# A nanobody against an IS200/IS605 family transposase

This site on a bacterial IS200/IS605 family transposase poses a mixed chemical problem. A short stretch of strand offers leucines and alanines, while the helices around it are crowded with charged side chains. A binder has to cover the nonpolar surface without stranding those charges away from water or a partner.

Target sequence: MAGKHISLLVHFVWSTSDREPWITHDMTDELYKYIGGVFRNKKASLLAAGCMSDHVHLYASLPSTISLAEAVNAVKANSSRWIHEEFRNRKGFAWQEGYGAFSVSKSSEENVIRYIEHQEEHHRRRDFKSEFVELLDRHEIEYDKRYIWK

Starting nanobody: QVQLQESGGGLVQAGGSLRLSCAASGRDVSKYNFGWFRQAPGKEREFVATILWIRDITYYTDSVKGRFTISRDNAKNTVYLQMNSLKPDDTAVYYCAARGPHVGARFRESSIDYWGQGTQVTVSS

Predicted starting complex, target first:
């Protein structure tokens, strides 16, 4: 069989709708496992995950056969449904519409994984908005302040 | 579905060295994250070290940094904890631990899927 030799690694970042603090510590392990399953169904792999009450970081390996938008839509739609089904006091839960996606070189992978695993430490003095703007700036991504948080 | 067997514990004098081994068996064990916890008499079990399946990234509790080294041999499905410059405070039962293939939050006791039986390490003064 002809082989493909692909390294397509992405650091995804997005918040809950209006950054509402829906995600509690007691649900995070199951949330990561569920999202991992969604990625596997799309022939992708969730390699690392972390979150705070109002946002998630996902580091994943993607196949060449799906777009970033397809992967994100699958994760958001399925995890939102799962949250509504498994946690009755979270009927109002929603993700933001937008997302950040940042390419990751294999050589920088360790730094990204460490960053994702230390989210509590990062957010002791800094909120999601500041973090996300810094990520955009580091990757030299232009943005419209009127639409960045939708 | 994953079984863990520790070995290499024993009695050693302060300043000495000891290497613990954890043989892992089961499906897809090479994709698990492994670590060591320890429990001294009368104390809660505490995290010691972990090695992630991705890039063999390691983390250590502060009291063992620079003295302990965790490593793995995927061909043998074995995880090692090399313990140097041992102190009486290192006396404990050491447990091998495994958590499933994905990487999540920190390697915490509550997220461990499989535990070994433990091996005693005693450091005399």
């Amino acid at each position: 069989m002809a082989g493909k030799h692909i390294s397509l690694l992405v650091h995804f970042v997005w918040s809950t709708s209006d950054r509402e603090p829906w995600i509690t510590h007691d649900m995070t392990d199951e949330l990561y496992k569920y999202i991992g399953g969604v990625f596997r169904n799309k022939k992708a792999s969730l390699l690392a995950a972390g979150c705070m009450s109002d946002h998630v970081h996902l580091y994943a390996s993607l196949p060449s056969t799906i777009s970033l938008a397809e992967a994100v839509n699958a994760v958001k739609a399925n995890s939102s449904r799962w949250i509504h089904e498994e946690f009755r006091n979270r009927k109002g839960f929603a993700w933001q519409e937008g997302y950040g996606a940042f390419s990751v070189s294999k050589s920088s992978e360790e730094n990204v994984i460490r960053y994702i695993e230390h989210q509590e430490e990062h957010h002791r003095r800094r909120d999601f908005k500041s973090e996300f703007v810094e990520l955009l700036d580091r990757h030299e991504i232009e943005y419209d302040k009127r639409y960045i948080w939708k | 579905q994953v079984q863990l067997q520790e070995s290499g514990g024993g009695l050693v004098q302060a300043g000495g060295s000891l290497r613990l081994s954890c043989a892992a068996s089961g499906r897809d064990v090479s994709k698990y994250n492994f670590g060591w916890f320890r429990q001294a008499p009368g104390k809660e079990r505490e995290f010691v070290a972990t090695i992630l399946w991705i890039r063999d990234i390691t983390y250590y509790t502060d009291s063992v940094k620079g003295r302990f080294t965790i490593s793995r041999d995927n061909a043998k499905n074995t995880v090692y904890l090399q313990m140097n410059s041992l102190k009486p405070d290192d006396t404990a039962v050491y447990y091998c631990a495994a958590r499933g293939p994905h990487v999540g939050a920190r390697f915490r006791e509550s997220s461990i899927d499989y535990w070994g039986q433990g091996t005693q390490v005693t450091v005399s003064s």

Every structure here is a model of the target–binder complex, and every binding outcome is a prediction drawn from such models, not a measurement. Residues are numbered sequentially along each chain, without an antibody numbering scheme.

At the start, the binder's CDR2 loop lies against the target's Leu47 and its helix running from Lys106 to His118, while CDR3 reaches target Lys33, Leu47 and Ala48. Each step makes one or two replacements in the incumbent, the best design so far.

## CDR2 along the helix

Step 1, Y59F, is predicted to improve binding. Binder Tyr59 hydrogen-bonds to target Glu117 and rests against His118. Phe59 gives up that bond but lies across Arg114, Glu117 and His118, suggesting that ring contact is worth more here than the hydroxyl. Elsewhere, the binder gains a hydrogen bond from the Thr58 backbone to target Arg114, a salt bridge from Arg106 to Glu120 and a hydrogen bond from Arg108 to Thr28, while its Trp53 leaves Leu47. This design becomes the incumbent.

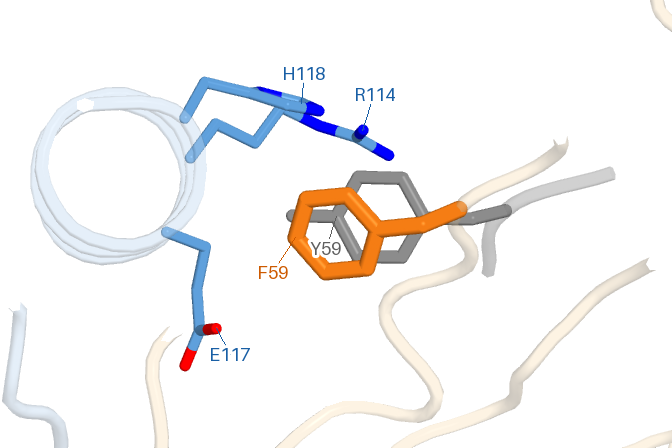
Y59F beside target Arg114, Glu117 and His118, with the old side chain gray, the new one orange and the target's residues blue. Each close-up shows one of several predicted models, with close polar atoms joined by dashes; a bond that most other predictions lack is treated as absent in the text.

Step 2 pairs F59Y with V103I, and computed binding goes down sharply. The variant cannot be placed reliably on the target. It restores the hydroxyl at 59 and enlarges binder Val103, which sits against target Leu46, Leu47 and Ala48. Crowding at that strand is plausible, but the two effects cannot be separated.

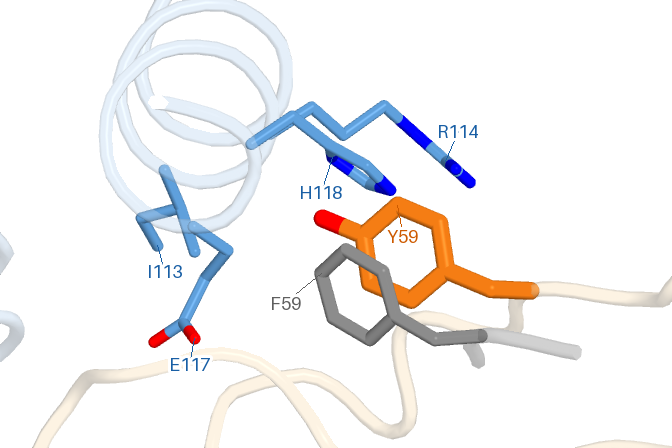
F59Y with target Ile113, Arg114, Glu117 and His118.

In step 3, R55K with I57Y is computed to be strongly unfavorable, with no dependable binding geometry. Binder Arg55 forms a salt bridge with target Glu109 and a hydrogen bond to the Lys106 backbone, while Ile57 nestles among Glu110, Ile113 and Arg114. Lysine keeps the charge but has fewer hydrogen-bond donors, and tyrosine needs more room; either could be responsible.

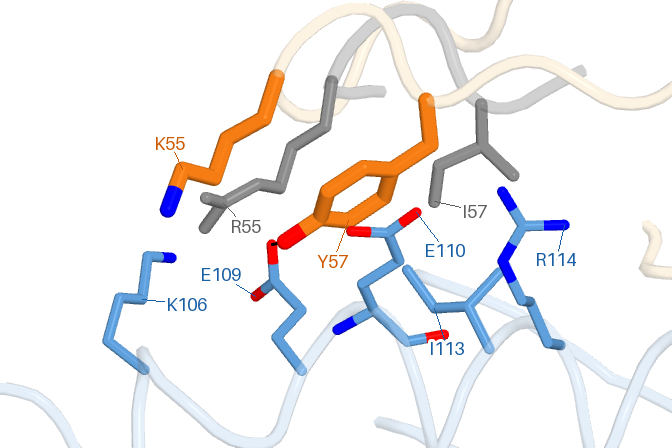
R55K and I57Y with target Lys106, Glu109, Glu110, Ile113 and Arg114.

Step 4, I54G, is predicted to weaken binding greatly. Binder Ile54 spans target Leu47, Glu109 and Ile113, linking strand to helix. The glycine variant has no trustworthy model, but removing the side chain probably empties a hydrophobic junction and loosens the loop.

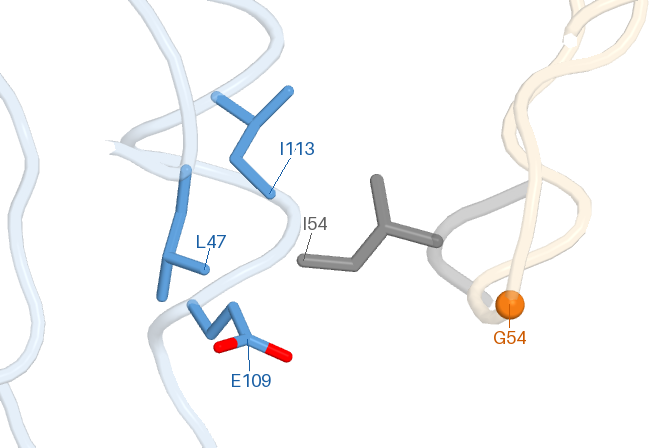
I54G laid onto the earlier design's pose, with target Leu47, Glu109 and Ile113.

## Where CDR2 and CDR3 meet the target

Step 5 combines F59G and G104R and is far inferior by the score. Its placement is unresolved. The binder loses the ring covering target Arg114, Glu117 and His118, and acquires a long, charged side chain where Gly104 only grazes Tyr32, Ala49 and Glu117. Lost contact and new crowding may both contribute.

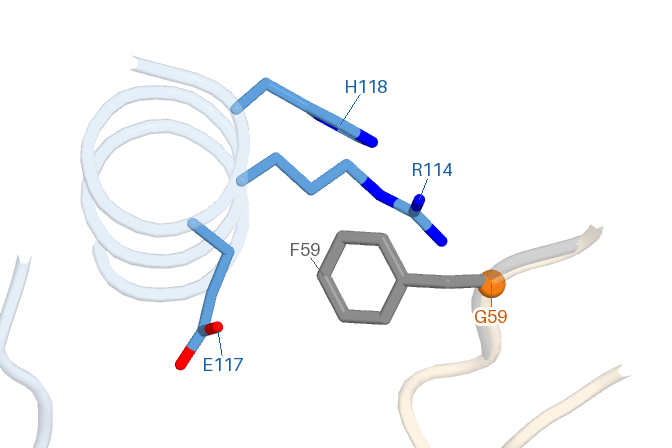
F59G laid onto the earlier design's pose, with target Arg114, Glu117 and His118.

With I54T and F59Y in step 6, computed binding drops steeply, and no convincing complex emerges. Threonine keeps isoleucine's branching but is shorter and polar, presumably a poor match for target Leu47 and Ile113. That would agree with step 4, although the tyrosine, already less favored in step 1, prevents a clean attribution.

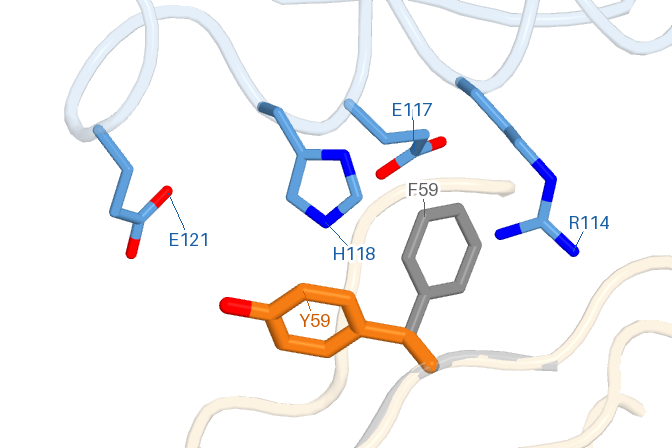
F59Y laid onto the earlier design's pose, with target Arg114, Glu117, His118 and Glu121.

Step 7, T58W with A105L, is predicted to impair binding severely. In the incumbent, both binder residues hydrogen-bond through their backbones: Thr58 to target Arg114, and Ala105 to the backbone of Ala49. Larger side chains could disturb such close approaches, though the variant's model is too uncertain to show how.

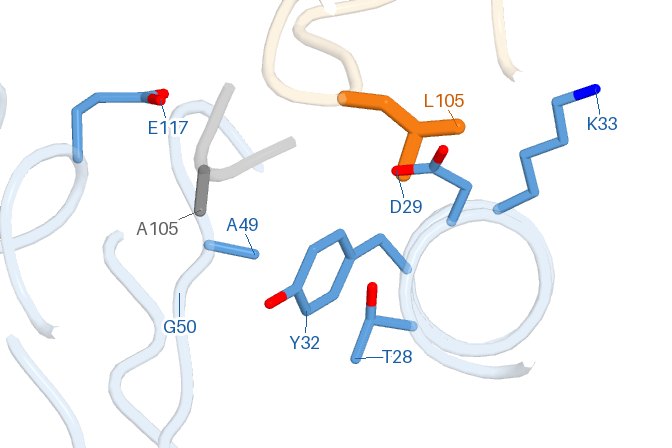
A105L laid onto the earlier design's pose, with target Thr28, Asp29, Tyr32, Lys33, Ala49, Gly50 and Glu117.

Step 8, G104A with A105G, is computed to be favorable. The pair effectively moves a methyl group one position back along CDR3. Binder Ala104 now fits against target Leu46, Ala48 and Ala49, while Gly105 loses the backbone bond to Ala49 and makes only glancing contact. Binder His102 gains contact with target Arg40, and Arg106 hydrogen-bonds to the Glu117 backbone; the Arg55–Glu109 salt bridge and the Ile57–Arg114 contact disappear. A better nonpolar fit at the strand may outweigh the losses, but neither replacement is tested alone. Both are carried forward.

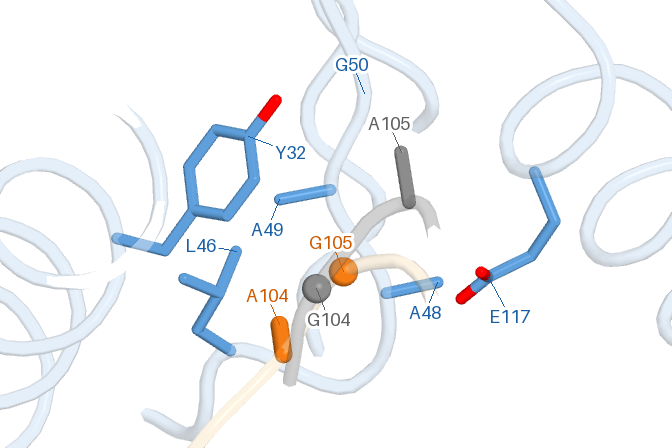
G104A and A105G with target Tyr32, Leu46, Ala48, Ala49, Gly50 and Glu117.

## The glutamates of the helix

For step 9, R55L, computed binding falls a long way, and the variant finds no well-defined position. Binder Arg55 still leans on target Glu109, even without the salt bridge. Leucine removes a positive charge from an acidic neighborhood, which may explain the loss.

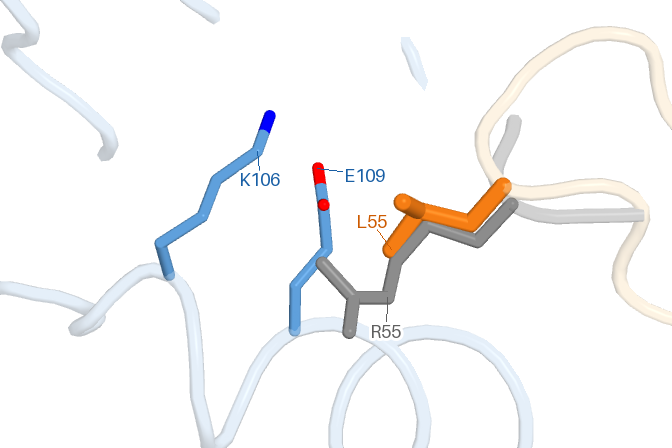
R55L with target Lys106 and Glu109.

Step 10 introduces L52K and R106P and is predicted to strengthen binding. Binder Leu52 only brushes target Ile113, whereas Lys52 lies against it and forms a salt bridge with Glu117. Lysine seems suited to this spot, offering a hydrocarbon stem to one neighbor and a charged tip to the other. Pro106 surrenders arginine's hydrogen bond to the target's Glu117 backbone and its salt bridge, by now with Glu121, and binder Ala104 loses contact with Ala49. Proline may compensate by stiffening CDR3, but the credit belongs to the pair, which enters the incumbent.

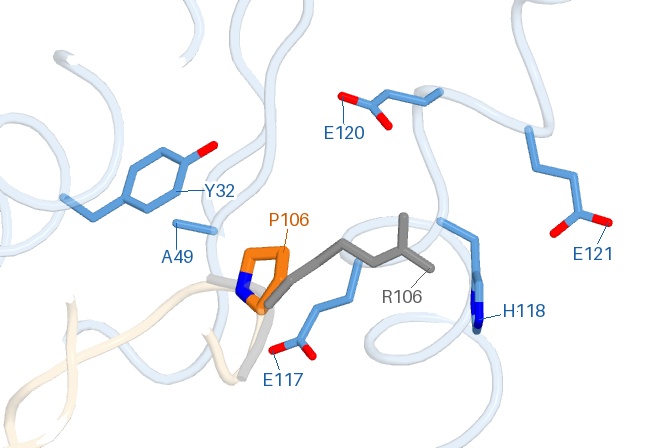
R106P with target Tyr32, Ala49, Glu117, His118, Glu120 and Glu121.

Step 11, R55Y, is markedly inferior by the score and yields no credible arrangement of the two proteins. A rigid, neutral ring is probably a poor substitute for the binder's flexible, positive arginine beside target Glu109.

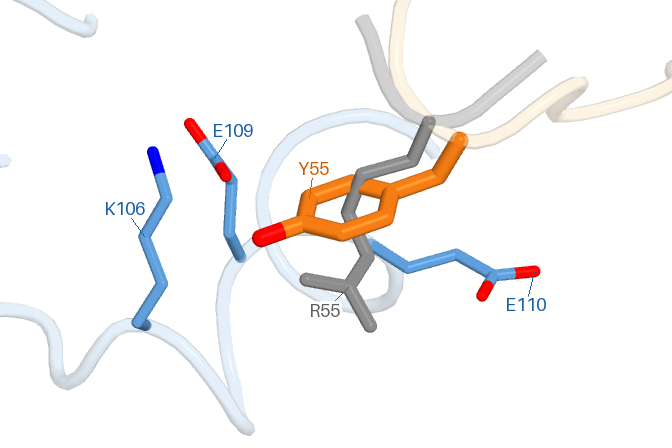
R55Y with target Lys106, Glu109 and Glu110.

Step 12 repeats R55L on the newer incumbent and is predicted to impair binding, though less drastically than before. Binder Leu55 touches both Glu109 and Glu110 of the target, while binder Pro106 and Arg108 reach Glu120, the latter through a salt bridge. These additions do not rescue it, perhaps because leucine covers two acidic residues without offering a countercharge.

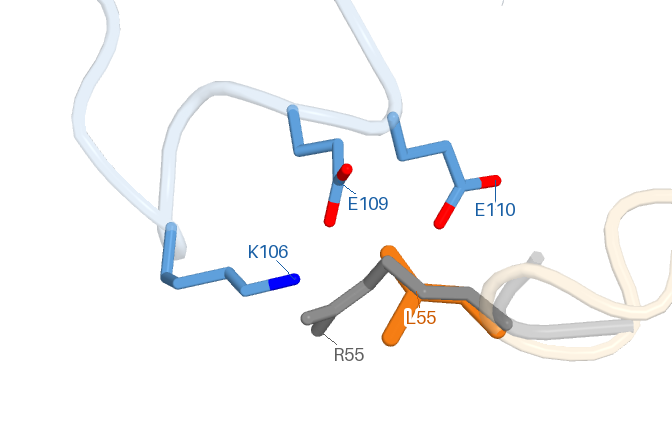
R55L with target Lys106, Glu109 and Glu110.

## The CDR3 flanks and the CDR2 ridge

In step 13, G100D with I112V leaves computed binding essentially unchanged. Neither binder position holds a lasting contact with the target, before or after. Binder Pro106 gains contact with target Glu117, and Arg108 loses a hydrogen bond to His25. The incumbent stays.

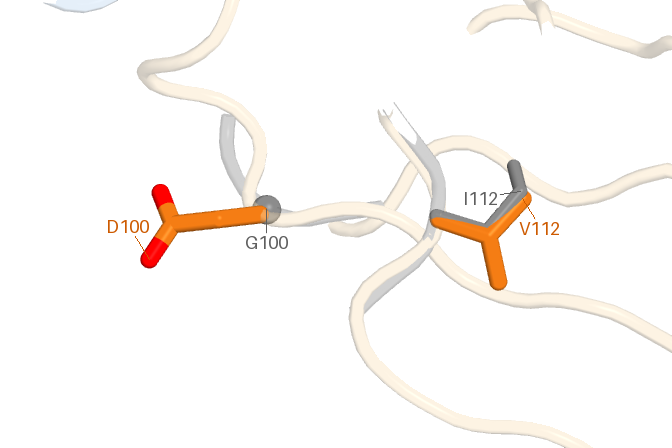
G100D and I112V, with no target residue close enough to be drawn.

Step 14, F59Y with P106A, is computed to be unfavorable. Binder Tyr59 recovers its hydrogen bond to target Glu117 and still touches Arg114 and His118, while Ala106 merely skims Glu117. Binder Arg55 regains its salt bridge with Glu109 but comes near the like charge of target Lys106. The binder also loses the Lys52–Ile113 and Ile54–Glu109 contacts and the hydrogen bond from Ser110 to target Asp29. The result agrees with step 1, although losing the proline could matter too.

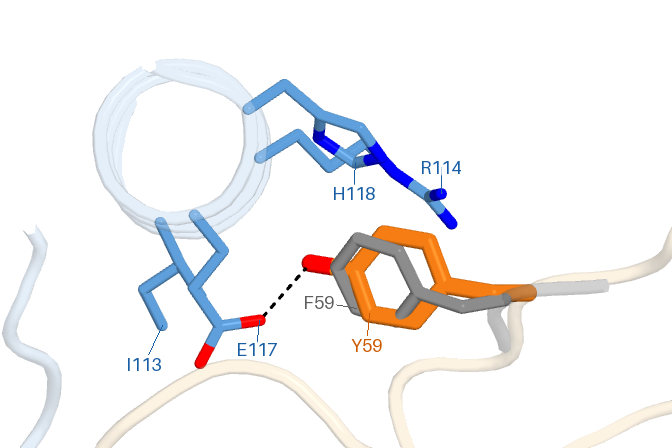
F59Y with target Ile113, Arg114, Glu117 and His118.

Step 15, I57E with F59V, is predicted to weaken binding substantially, leaving the binder's position in doubt. Ile57 is again touching target Glu110, Ile113 and Arg114 in the incumbent, so glutamate would put a negative charge beside an acidic and a hydrophobic residue. Valine would cover less of Arg114, Glu117 and His118 than phenylalanine does. Their separate costs are unknown.

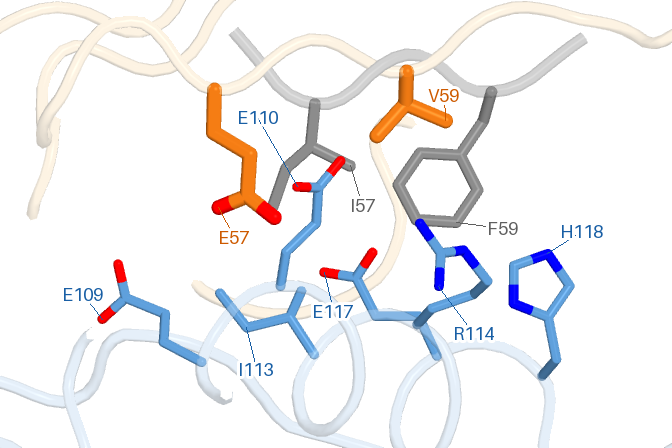
I57E and F59V with target Glu109, Glu110, Ile113, Arg114, Glu117 and His118.

## The whole interface

The best design overall comes from step 10 and carries L52K, Y59F, G104A, A105G and R106P. Its predicted binding is far better than that of the starting nanobody, and its modeled interface is moderately confident.

Final nanobody: QVQLQESGGGLVQAGGSLRLSCAASGRDVSKYNFGWFRQAPGKEREFVATIKWIRDITFYTDSVKGRFTISRDNAKNTVYLQMNSLKPDDTAVYYCAARGPHVAGPFRESSIDYWGQGTQVTVSS

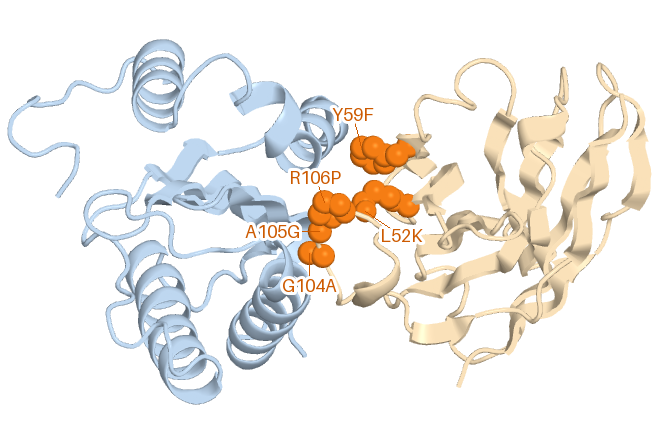
The whole final complex, with the target pale blue, the binder pale orange and the side chains that differ from the start as orange spheres.

The predictions favor a CDR2 that combines nonpolar cover with well-placed positive charge. Binder Ile54 joins target Leu47 to Ile113, Phe59 lies across Arg114, Glu117 and His118, and Arg55 sits beside Glu109. Single replacements support these three choices. Lys52, paired with target Glu117, and Ile57 and Thr58 along the helix rest on evidence from double replacements.

In CDR3, the models favor the compact Ala104–Gly105–Pro106 stretch, with the alanine against target Leu46 and Ala48. Binder His102 and Val103 meet target Arg40 and Lys33. Binder Arg108, Ser110 and Ser111, never replaced here, gather around target Asp29, with the arginine also hydrogen-bonding to His25 and Thr28.

The predictions argue against stripping the side chain from binder position 54, neutralizing 55 or restoring the hydroxyl at 59. More tentatively, they discourage a polar residue at 54, an acidic one at 57, a small one at 59, and added bulk at 57, 58 or 103 to 105.